# Mutating a nanobody against the probable cyclase otaY

The target was otaY, a probable cyclase from the fungus Aspergillus carbonarius.

Target sequence: MTTPTPTTLKHHATTILTTLVNDRQTAAIEHLLHPTITLKHNDLPAMSKSELIAFWPEVLAQSPHFRVQIRDVIAEGNKVWVYSRVEGRLGEGVMDDFHMMVFDEEGLVVRSTGVQRVVEGEM

Starting nanobody sequence: EVQLVESGGGLVQPGRSLTLSCAASGFTISTFYLGWYRQAPGKQRELVAAIHSGGTEYADSVKGRFTISRDNAKNSIYLQMNSLRPEDTALYYCAAEDYVAPADTYWGQGTQVTVSS

Structure prediction before any mutation:
């Protein structure tokens, strides 16, 4: 198996985000996540793959207008950084969202780290 | 619209027990990091116990005496406080942070626990 190109890794990273949020299809991205993936968001405890899959449907139910717009994507080696704009989680708030994803040699995500900030508070 | 309402505080004698409750509205607690914090006079607010999808966490000073739990059906979390001591006297707050899109921590107004003879 050949190592995925940076273009392929960028595509995997953005597909995970848009499929989970915009397409609202949790099961459709399971095959892109390594079984031992750790998903860290802000300063909160990391999530496992099984934890993400179990609660994401509840996130979607709470957030009927949840949307992500990809703004920029950069890859270097086996890491991809995604800058996106997010809205509709629990109201009208808009946030900048940054995710760094680390991939294995088969193109599966083994680690994801995300941070967010509120846009409306920015001057 | 988002609210956390604590209840169950009061004045109790050392060695007794209390159960604190926190009812959440405006969101479903299953996708949140939830915790109890306390602040005694002249001290900084400290984490007492937290609960999330991966388990529970406790401050060293309360391990073995306090138990955090949640009931997703009632959209509530609880703090069972056993073997209370005077140093547990504090204003106790329920708090919630969104795992998915944390902006700010949501806080209740607090419930007073006073332990004295």
């Amino acid at each position: 198996m050949t190592t995925p190109t940076p273009t392929t890794l960028k595509h995997h990273a953005t597909t995970i985000l848009t499929t989970l949020v915009n397409d609202r299809q949790t099961a459709a991205i399971e095959h892109l996540l390594h079984p031992t993936i750790t998903l860290k968001h802000n300063d909160l405890p990391a999530m496992s793959k099984s934890e993400l899959i179990a609660f994401w449907p509840e996130v979607l139910a709470q957030s009927p207008h949840f949307r992500v717009q990809i703004r920029d994507v950069i890859a270097e080696g086996n890491k991809v950084w995604v800058y996106s704009r997010v809205e509709g989680r629990l109201g009208e708030g808009v946030m900048d969202d940054f995710h760094m994803m680390v991939f294995d040699e088969e193109g599966l995500v083994v680690r994801s780290t995300g941070v967010q900030r509120v846009v409306e508070g920015e001057m | 619209e988002v609210q956390l309402v604590e209840s169950g505080g009061g004045l109790v004698q050392p060695g007794r027990s209390l159960t604190l409750s926190c009812a959440a509205s405006g969101f479903t607690i299953s996708t949140f990091y939830l915790g109890w914090y306390r602040q005694a006079p002249g001290k900084q607010r400290e984490l007492v116990a937290a609960i999330h999808s991966g388990g529970t966490e406790y401050a060293d000073s309360v391990k073995g005496r306090f138990t955090i739990s949640r009931d997703n059906a009632k959209n509530s979390i609880y703090l069972q406080m056993n073997s209370l001591r005077p140093e547990d006297t504090a204003l106790y707050y329920c708090a919630a942070e969104d795992y998915v899109a944390p902006a700010d921590t949501y806080w209740g107004q607090g419930t007073q626990v006073t332990v004295s003879s």

The site on otaY included a stretch from H41 to M47, mostly loop, and a helical surface bearing E51, F55, W56, E58, V59 and Q62. Other loops and strands contributed F66, R89, L90, M95, Q116 to V118, and M123, making a surface where hydrophobic patches lay among charged side chains. Numbering runs sequentially along each chain and does not follow an antibody scheme.

All structures and binding outcomes here were predicted by computer, and none was measured. A script chose the mutations, and each mutant was compared with the parent sequence, meaning the best design up to that point.

1. T31W put a tryptophan into the nanobody's CDR1, where threonine had rested against target F55, E58 and V59 and hydrogen-bonded to Q62 and R89. Predicted binding was about the same, and the mutation was not kept. The tryptophan lay along target E51, A54 and F55 and hydrogen-bonded to E58, while binder S53 and G54 lost hold of E51. One set of contacts seems to have been traded for another of similar worth.

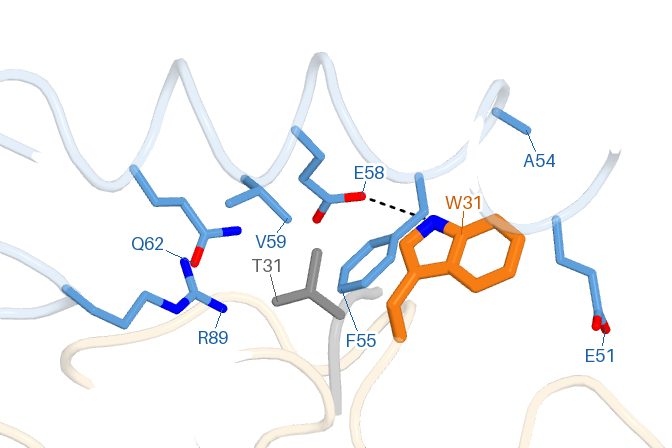
T31W, with the old side chain in gray, the new one in orange, and target residues including E51, F55, E58 and Q62 in blue. Each close-up shows one of several predicted models, with close polar atoms joined by dashes; the text counts only contacts that most of the models share.

2. F32E replaced a CDR1 phenylalanine that leaned on target L90 with an acidic residue. This made little difference to predicted binding, so the parent sequence stood. The glutamate formed a salt bridge with target R89, but binder T31 lost its hydrogen bond to that arginine. Together with the missing phenylalanine contact, that may have cancelled the benefit of pairing the charges.

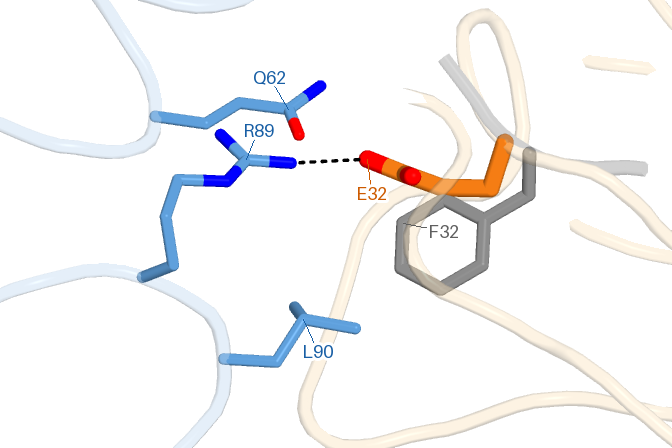
F32E beside target Q62, R89 and L90.

3. E57I changed a CDR2 glutamate that only grazed target P45. Predicted binding stayed level, and the glutamate was retained. The isoleucine found no lasting contact with otaY. A hydrophobic side chain generally helps when it can be buried, and this one probably sat too far out.

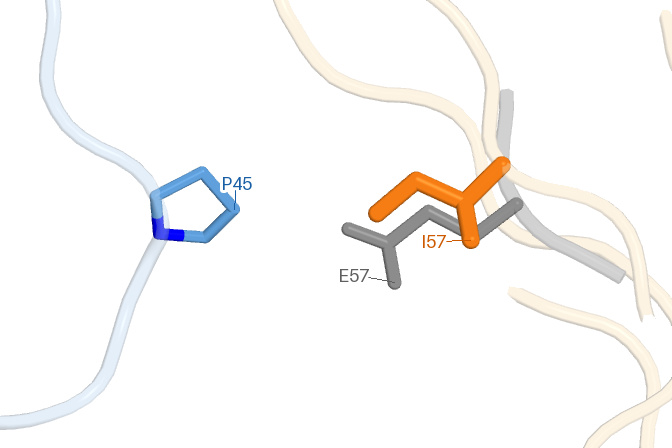
E57I shown with target P45.

4. E97W exchanged a CDR3 glutamate, which lay against target L44, for a large aromatic residue. The mutant was predicted to bind about as well as the parent sequence and was set aside. Tryptophan touched the same leucine, so its extra surface apparently found nothing more to use.

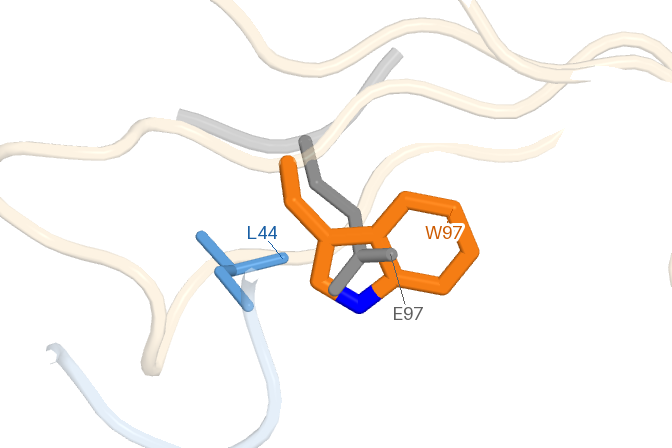
E97W next to target L44.

5. T28S removed a methyl group from a CDR1 residue that touched target Q62 and hydrogen-bonded to it through the backbone. There was no clear change in predicted binding, and threonine stayed. Serine preserved both interactions and added a side-chain hydrogen bond to Q62. An exposed bond of this kind competes with water, which may be why it earned so little.

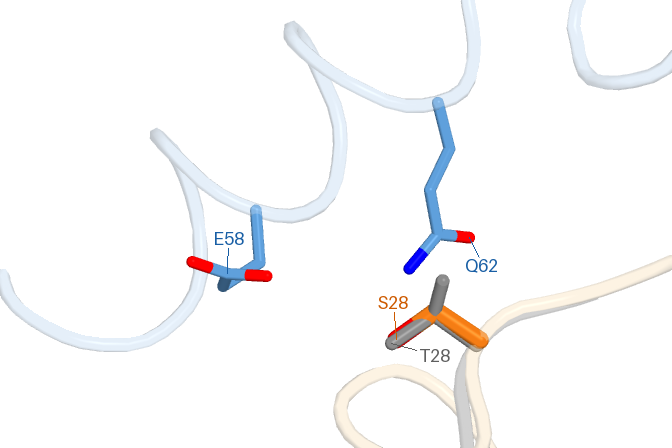
T28S with target E58 and Q62.

6. E57W returned to the CDR2 glutamate at the fringe of target P45. Predicted binding was essentially unchanged, as was the parent sequence. Even tryptophan made no consistent contact from here. Taken with the isoleucine mutant, this suggested that binder position 57 lay outside the working interface.

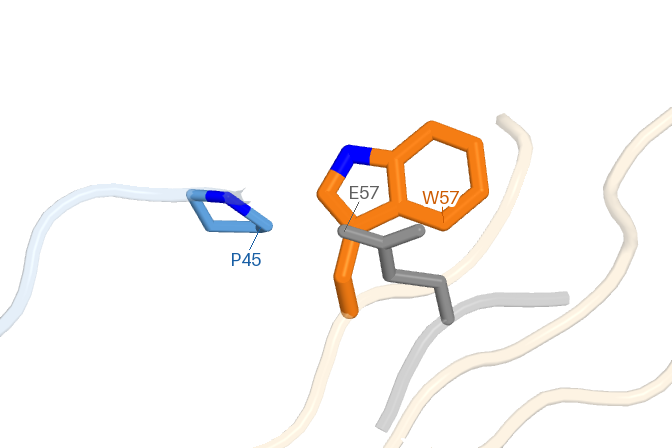
E57W shown with target P45.

7. G54F added an aromatic side chain to CDR2, where glycine had offered a backbone hydrogen bond to target E51. Predicted binding was stronger, and this mutant became the parent sequence. In place of that bond, the ring settled against target E51 and F55, and elsewhere binder S30 and P102 gained hydrogen bonds to target Q62 and N42, respectively. The likely benefit was having a side chain that could engage the helix around E51.

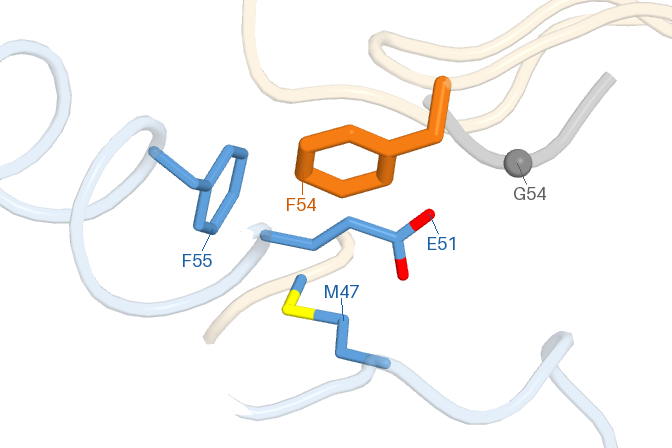
G54F among target M47, E51 and F55.

8. T31Y placed a tyrosine where the CDR1 threonine had nestled among target F55, E58, V59 and Q62, hydrogen-bonding to Q62 and R89. Predicted binding hardly moved, so the mutation was dropped. The tyrosine kept contact with F55, E58 and V59 but made neither hydrogen bond. The nanobody shifted, bringing its F27 against target L90 and its S53 against target F55, which may have made up for the losses.

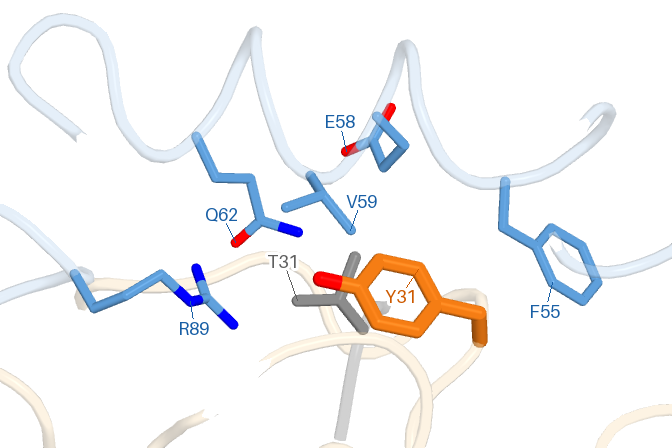
T31Y with target F55, E58, V59, Q62 and R89.

9. H52Y altered a CDR2 histidine that, in the current parent sequence, only brushed target P45. The result was stronger predicted binding, and H52Y was carried forward alongside G54F. The tyrosine rested firmly on P45, with no other contacts changing. Aromatic rings often pair well with proline, so the closer fit may have contributed, though one contact need not be the whole explanation.

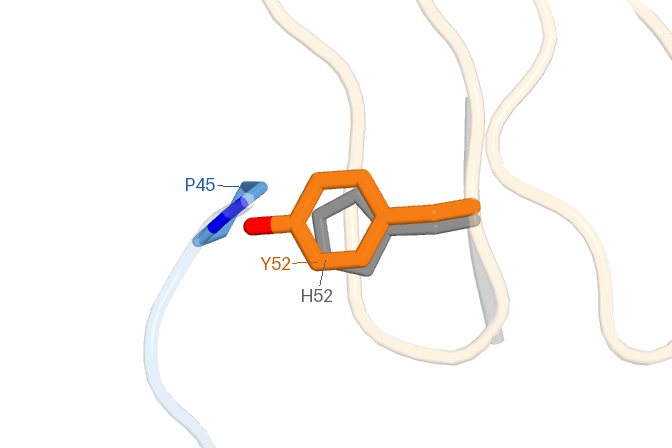
H52Y beside target P45.

10. T31V swapped a hydroxyl for a methyl on the threonine that touched the target helix and hydrogen-bonded to target Q62 and R89. Predicted binding weakened, and threonine was kept. Valine, similar in shape, still met target F55, E58 and V59 but could not form those bonds. Tryptophan and tyrosine had given them up without penalty, so perhaps the larger residues could compensate in ways that valine could not.

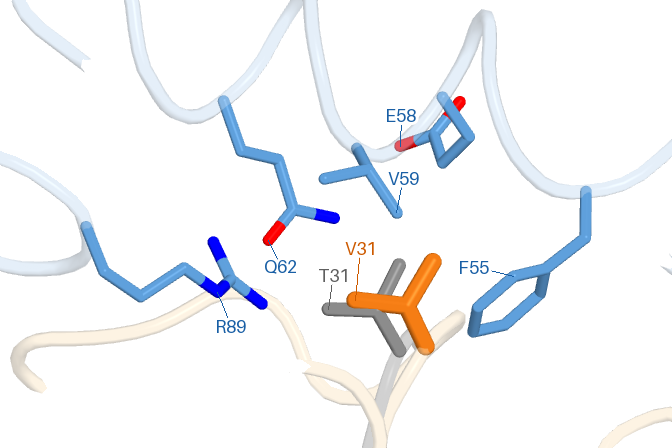
T31V with target F55, E58, V59, Q62 and R89.

11. D98L put a leucine in place of the CDR3 aspartate that lay against target R89 and formed a salt bridge with it. Predicted binding was far weaker, and the mutant was discarded. The nanobody could not be placed reliably on the target, leaving no new contacts to interpret. A reasonable inference is that the charge pair helped anchor CDR3, although the aspartate might also have supported the loop's shape.

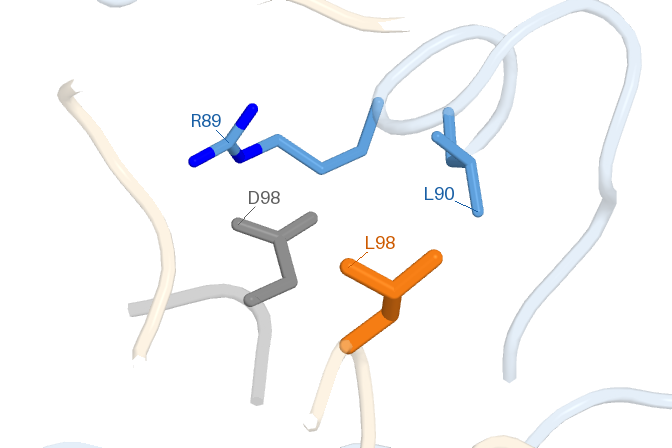
D98L shown with target R89 and L90.

12. E97R reversed the charge of the CDR3 glutamate that touched target L44. Binding was predicted to be stronger, and E97R joined the parent sequence. Arginine kept the leucine contact and formed a salt bridge with neighboring target D43, while binder P102 lost its backbone bond to target N42. Since removing the negative charge with tryptophan had not helped, the gain probably came from supplying a positive partner for D43.

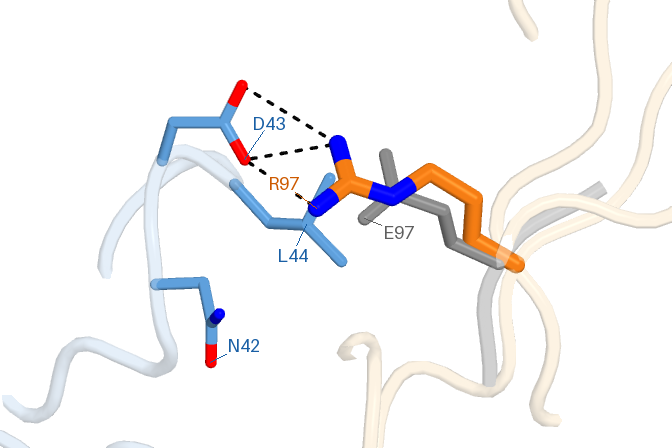
E97R alongside target N42, D43 and L44.

13. F54S replaced the CDR2 ring, by now in contact with target M47, E51 and F55, with a small polar side chain. Predicted binding held steady, and phenylalanine remained in the parent sequence. Serine hydrogen-bonded to target E51 through both backbone and side chain, and binder S53 bonded to E51 as well. Polar contacts could apparently stand in for aromatic packing here.

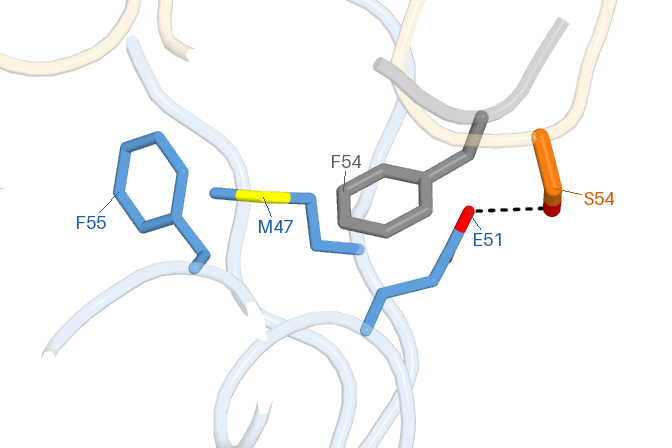
F54S among target M47, E51 and F55.

14. A101S added a hydroxyl to a CDR3 alanine that sat against target M95 and Q116. Neither stronger nor weaker in predicted binding, the mutant was not taken forward. Serine kept only the M95 contact, while binder Y106 reached target L90 and binder F54 left target M47. The position seemed able to accommodate either small residue.

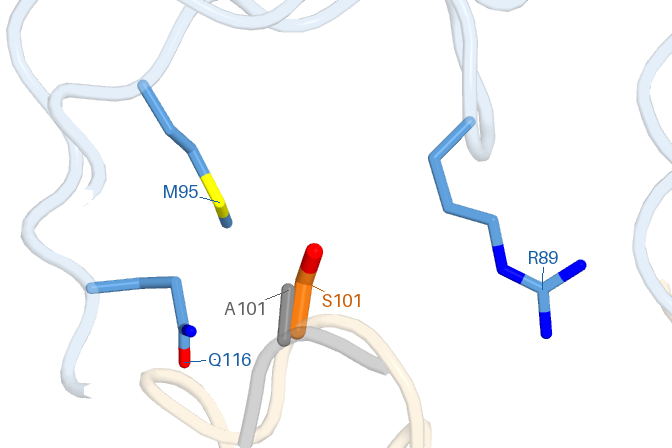
A101S with target R89, M95 and Q116.

15. Y52V substituted a short, branched side chain for the CDR2 tyrosine resting on target P45. Predicted binding came out much the same, and tyrosine stayed. Valine had no regular contact with the target, but binder F54 now touched P45 and binder Y99 lay against target H41. These adjustments may have covered the loss, and they caution against treating a ring at position 52 as essential.

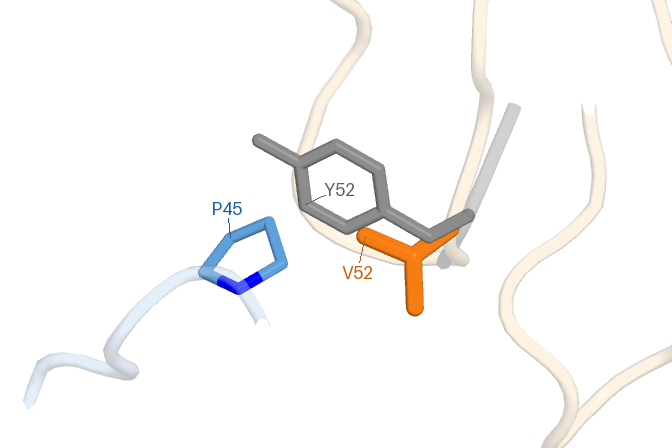
Y52V shown with target P45.

16. Y99P introduced proline into CDR3. The tyrosine there had touched target L44, P45, M47 and F55, bonding through its backbone to H41 and through its side chain to the backbone of P45. Predicted binding became much weaker, and the mutation was rejected. Proline retained contact only with target H41 and F55, and binder V100 lost its backbone bond to H41. Lost packing across the target loop, along with proline's rigid backbone, probably accounted for the drop.

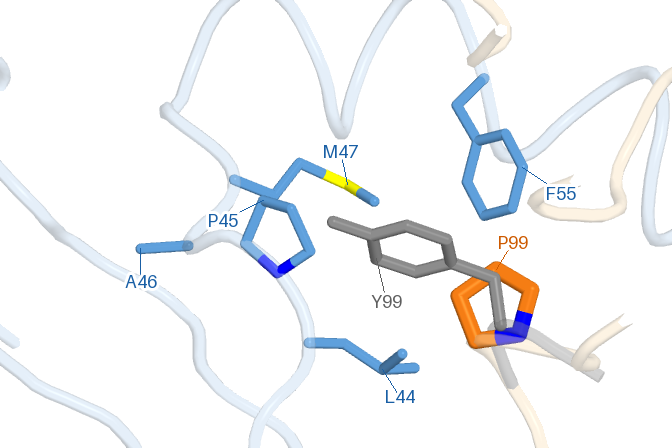
Y99P with target L44, P45, A46, M47 and F55.

17. Y99R gave a long, charged side chain to the same position, where tyrosine had spanned the target's L44 to M47 loop and F55. The mutant had weaker predicted binding, so tyrosine was retained. Arginine preserved the hydrogen bonds to target H41 and P45 and still touched L44 and M47, but it no longer lay against P45 or F55. That partial imitation may explain why it cost less than proline yet fell short of an aromatic ring.

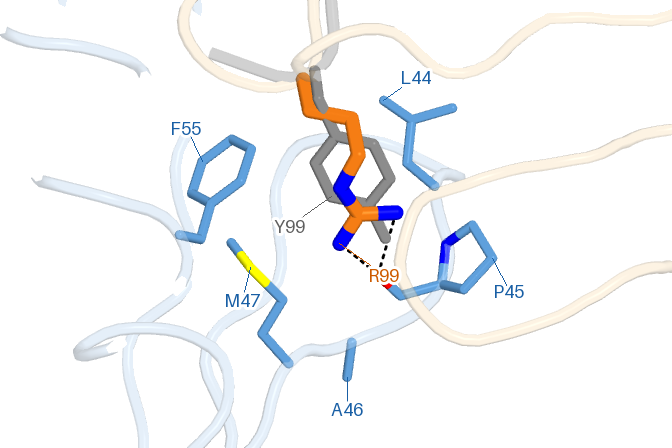
Y99R with target L44, P45, A46, M47 and F55.

18. F54G restored the original CDR2 glycine, removing the ring that met target M47, E51 and F55. This weakened predicted binding, and the parent sequence was left as it was. Glycine made only glancing contact with E51, and binder V100 lost touch with target W56. Considered with the serine mutant, this suggested that position 54 benefited from a side chain that engaged E51, whether by packing or by hydrogen bonding.

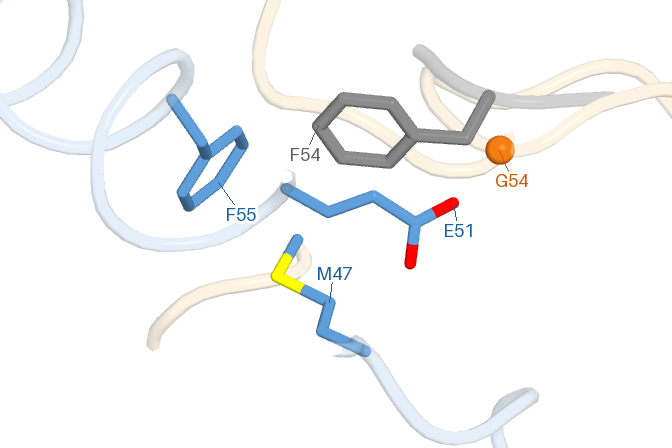
F54G among target M47, E51 and F55.

The best design overall was H52Y+G54F+E97R. Its predicted binding was far stronger than that of the starting nanobody, and its interface was modelled with confidence.

Final sequence: EVQLVESGGGLVQPGRSLTLSCAASGFTISTFYLGWYRQAPGKQRELVAAIYSFGTEYADSVKGRFTISRDNAKNSIYLQMNSLRPEDTALYYCAARDYVAPADTYWGQGTQVTVSS

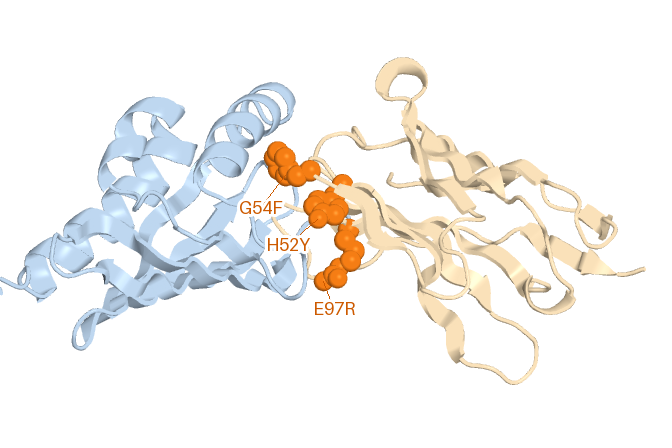
The final complex, with otaY in pale blue, the nanobody in pale orange, and the side chains changed by H52Y+G54F+E97R as orange spheres.

For this site on otaY, the predictions favored a CDR3 that matched two opposite charges, with arginine at binder position 97 for target D43 and aspartate at 98 for target R89. They also favored tyrosine at 99, reaching from the target's L44 to M47 loop across to F55. Binder V100 sat among target F55, W56, V59, F66 and R89 and looked central too, though it was never mutated.

In CDR2, the predictions favored a side chain at position 54 that engaged target E51, with phenylalanine and serine doing about equally well. Tyrosine at 52, beside target P45, improved on histidine, although valine later proved comparable. In CDR1, threonine at 31 suited the helix and the polar groups of target Q62 and R89, and large aromatics were tolerated there without gain.

The changes to avoid, as predicted, were above all leucine at binder position 98 and proline at 99, followed by arginine at 99, valine at 31 and glycine at 54. The mutations tried at 28, 32, 57 and 101 made little difference, and neither did hydrophobic bulk at 97, where the target appeared to favor a complementary charge.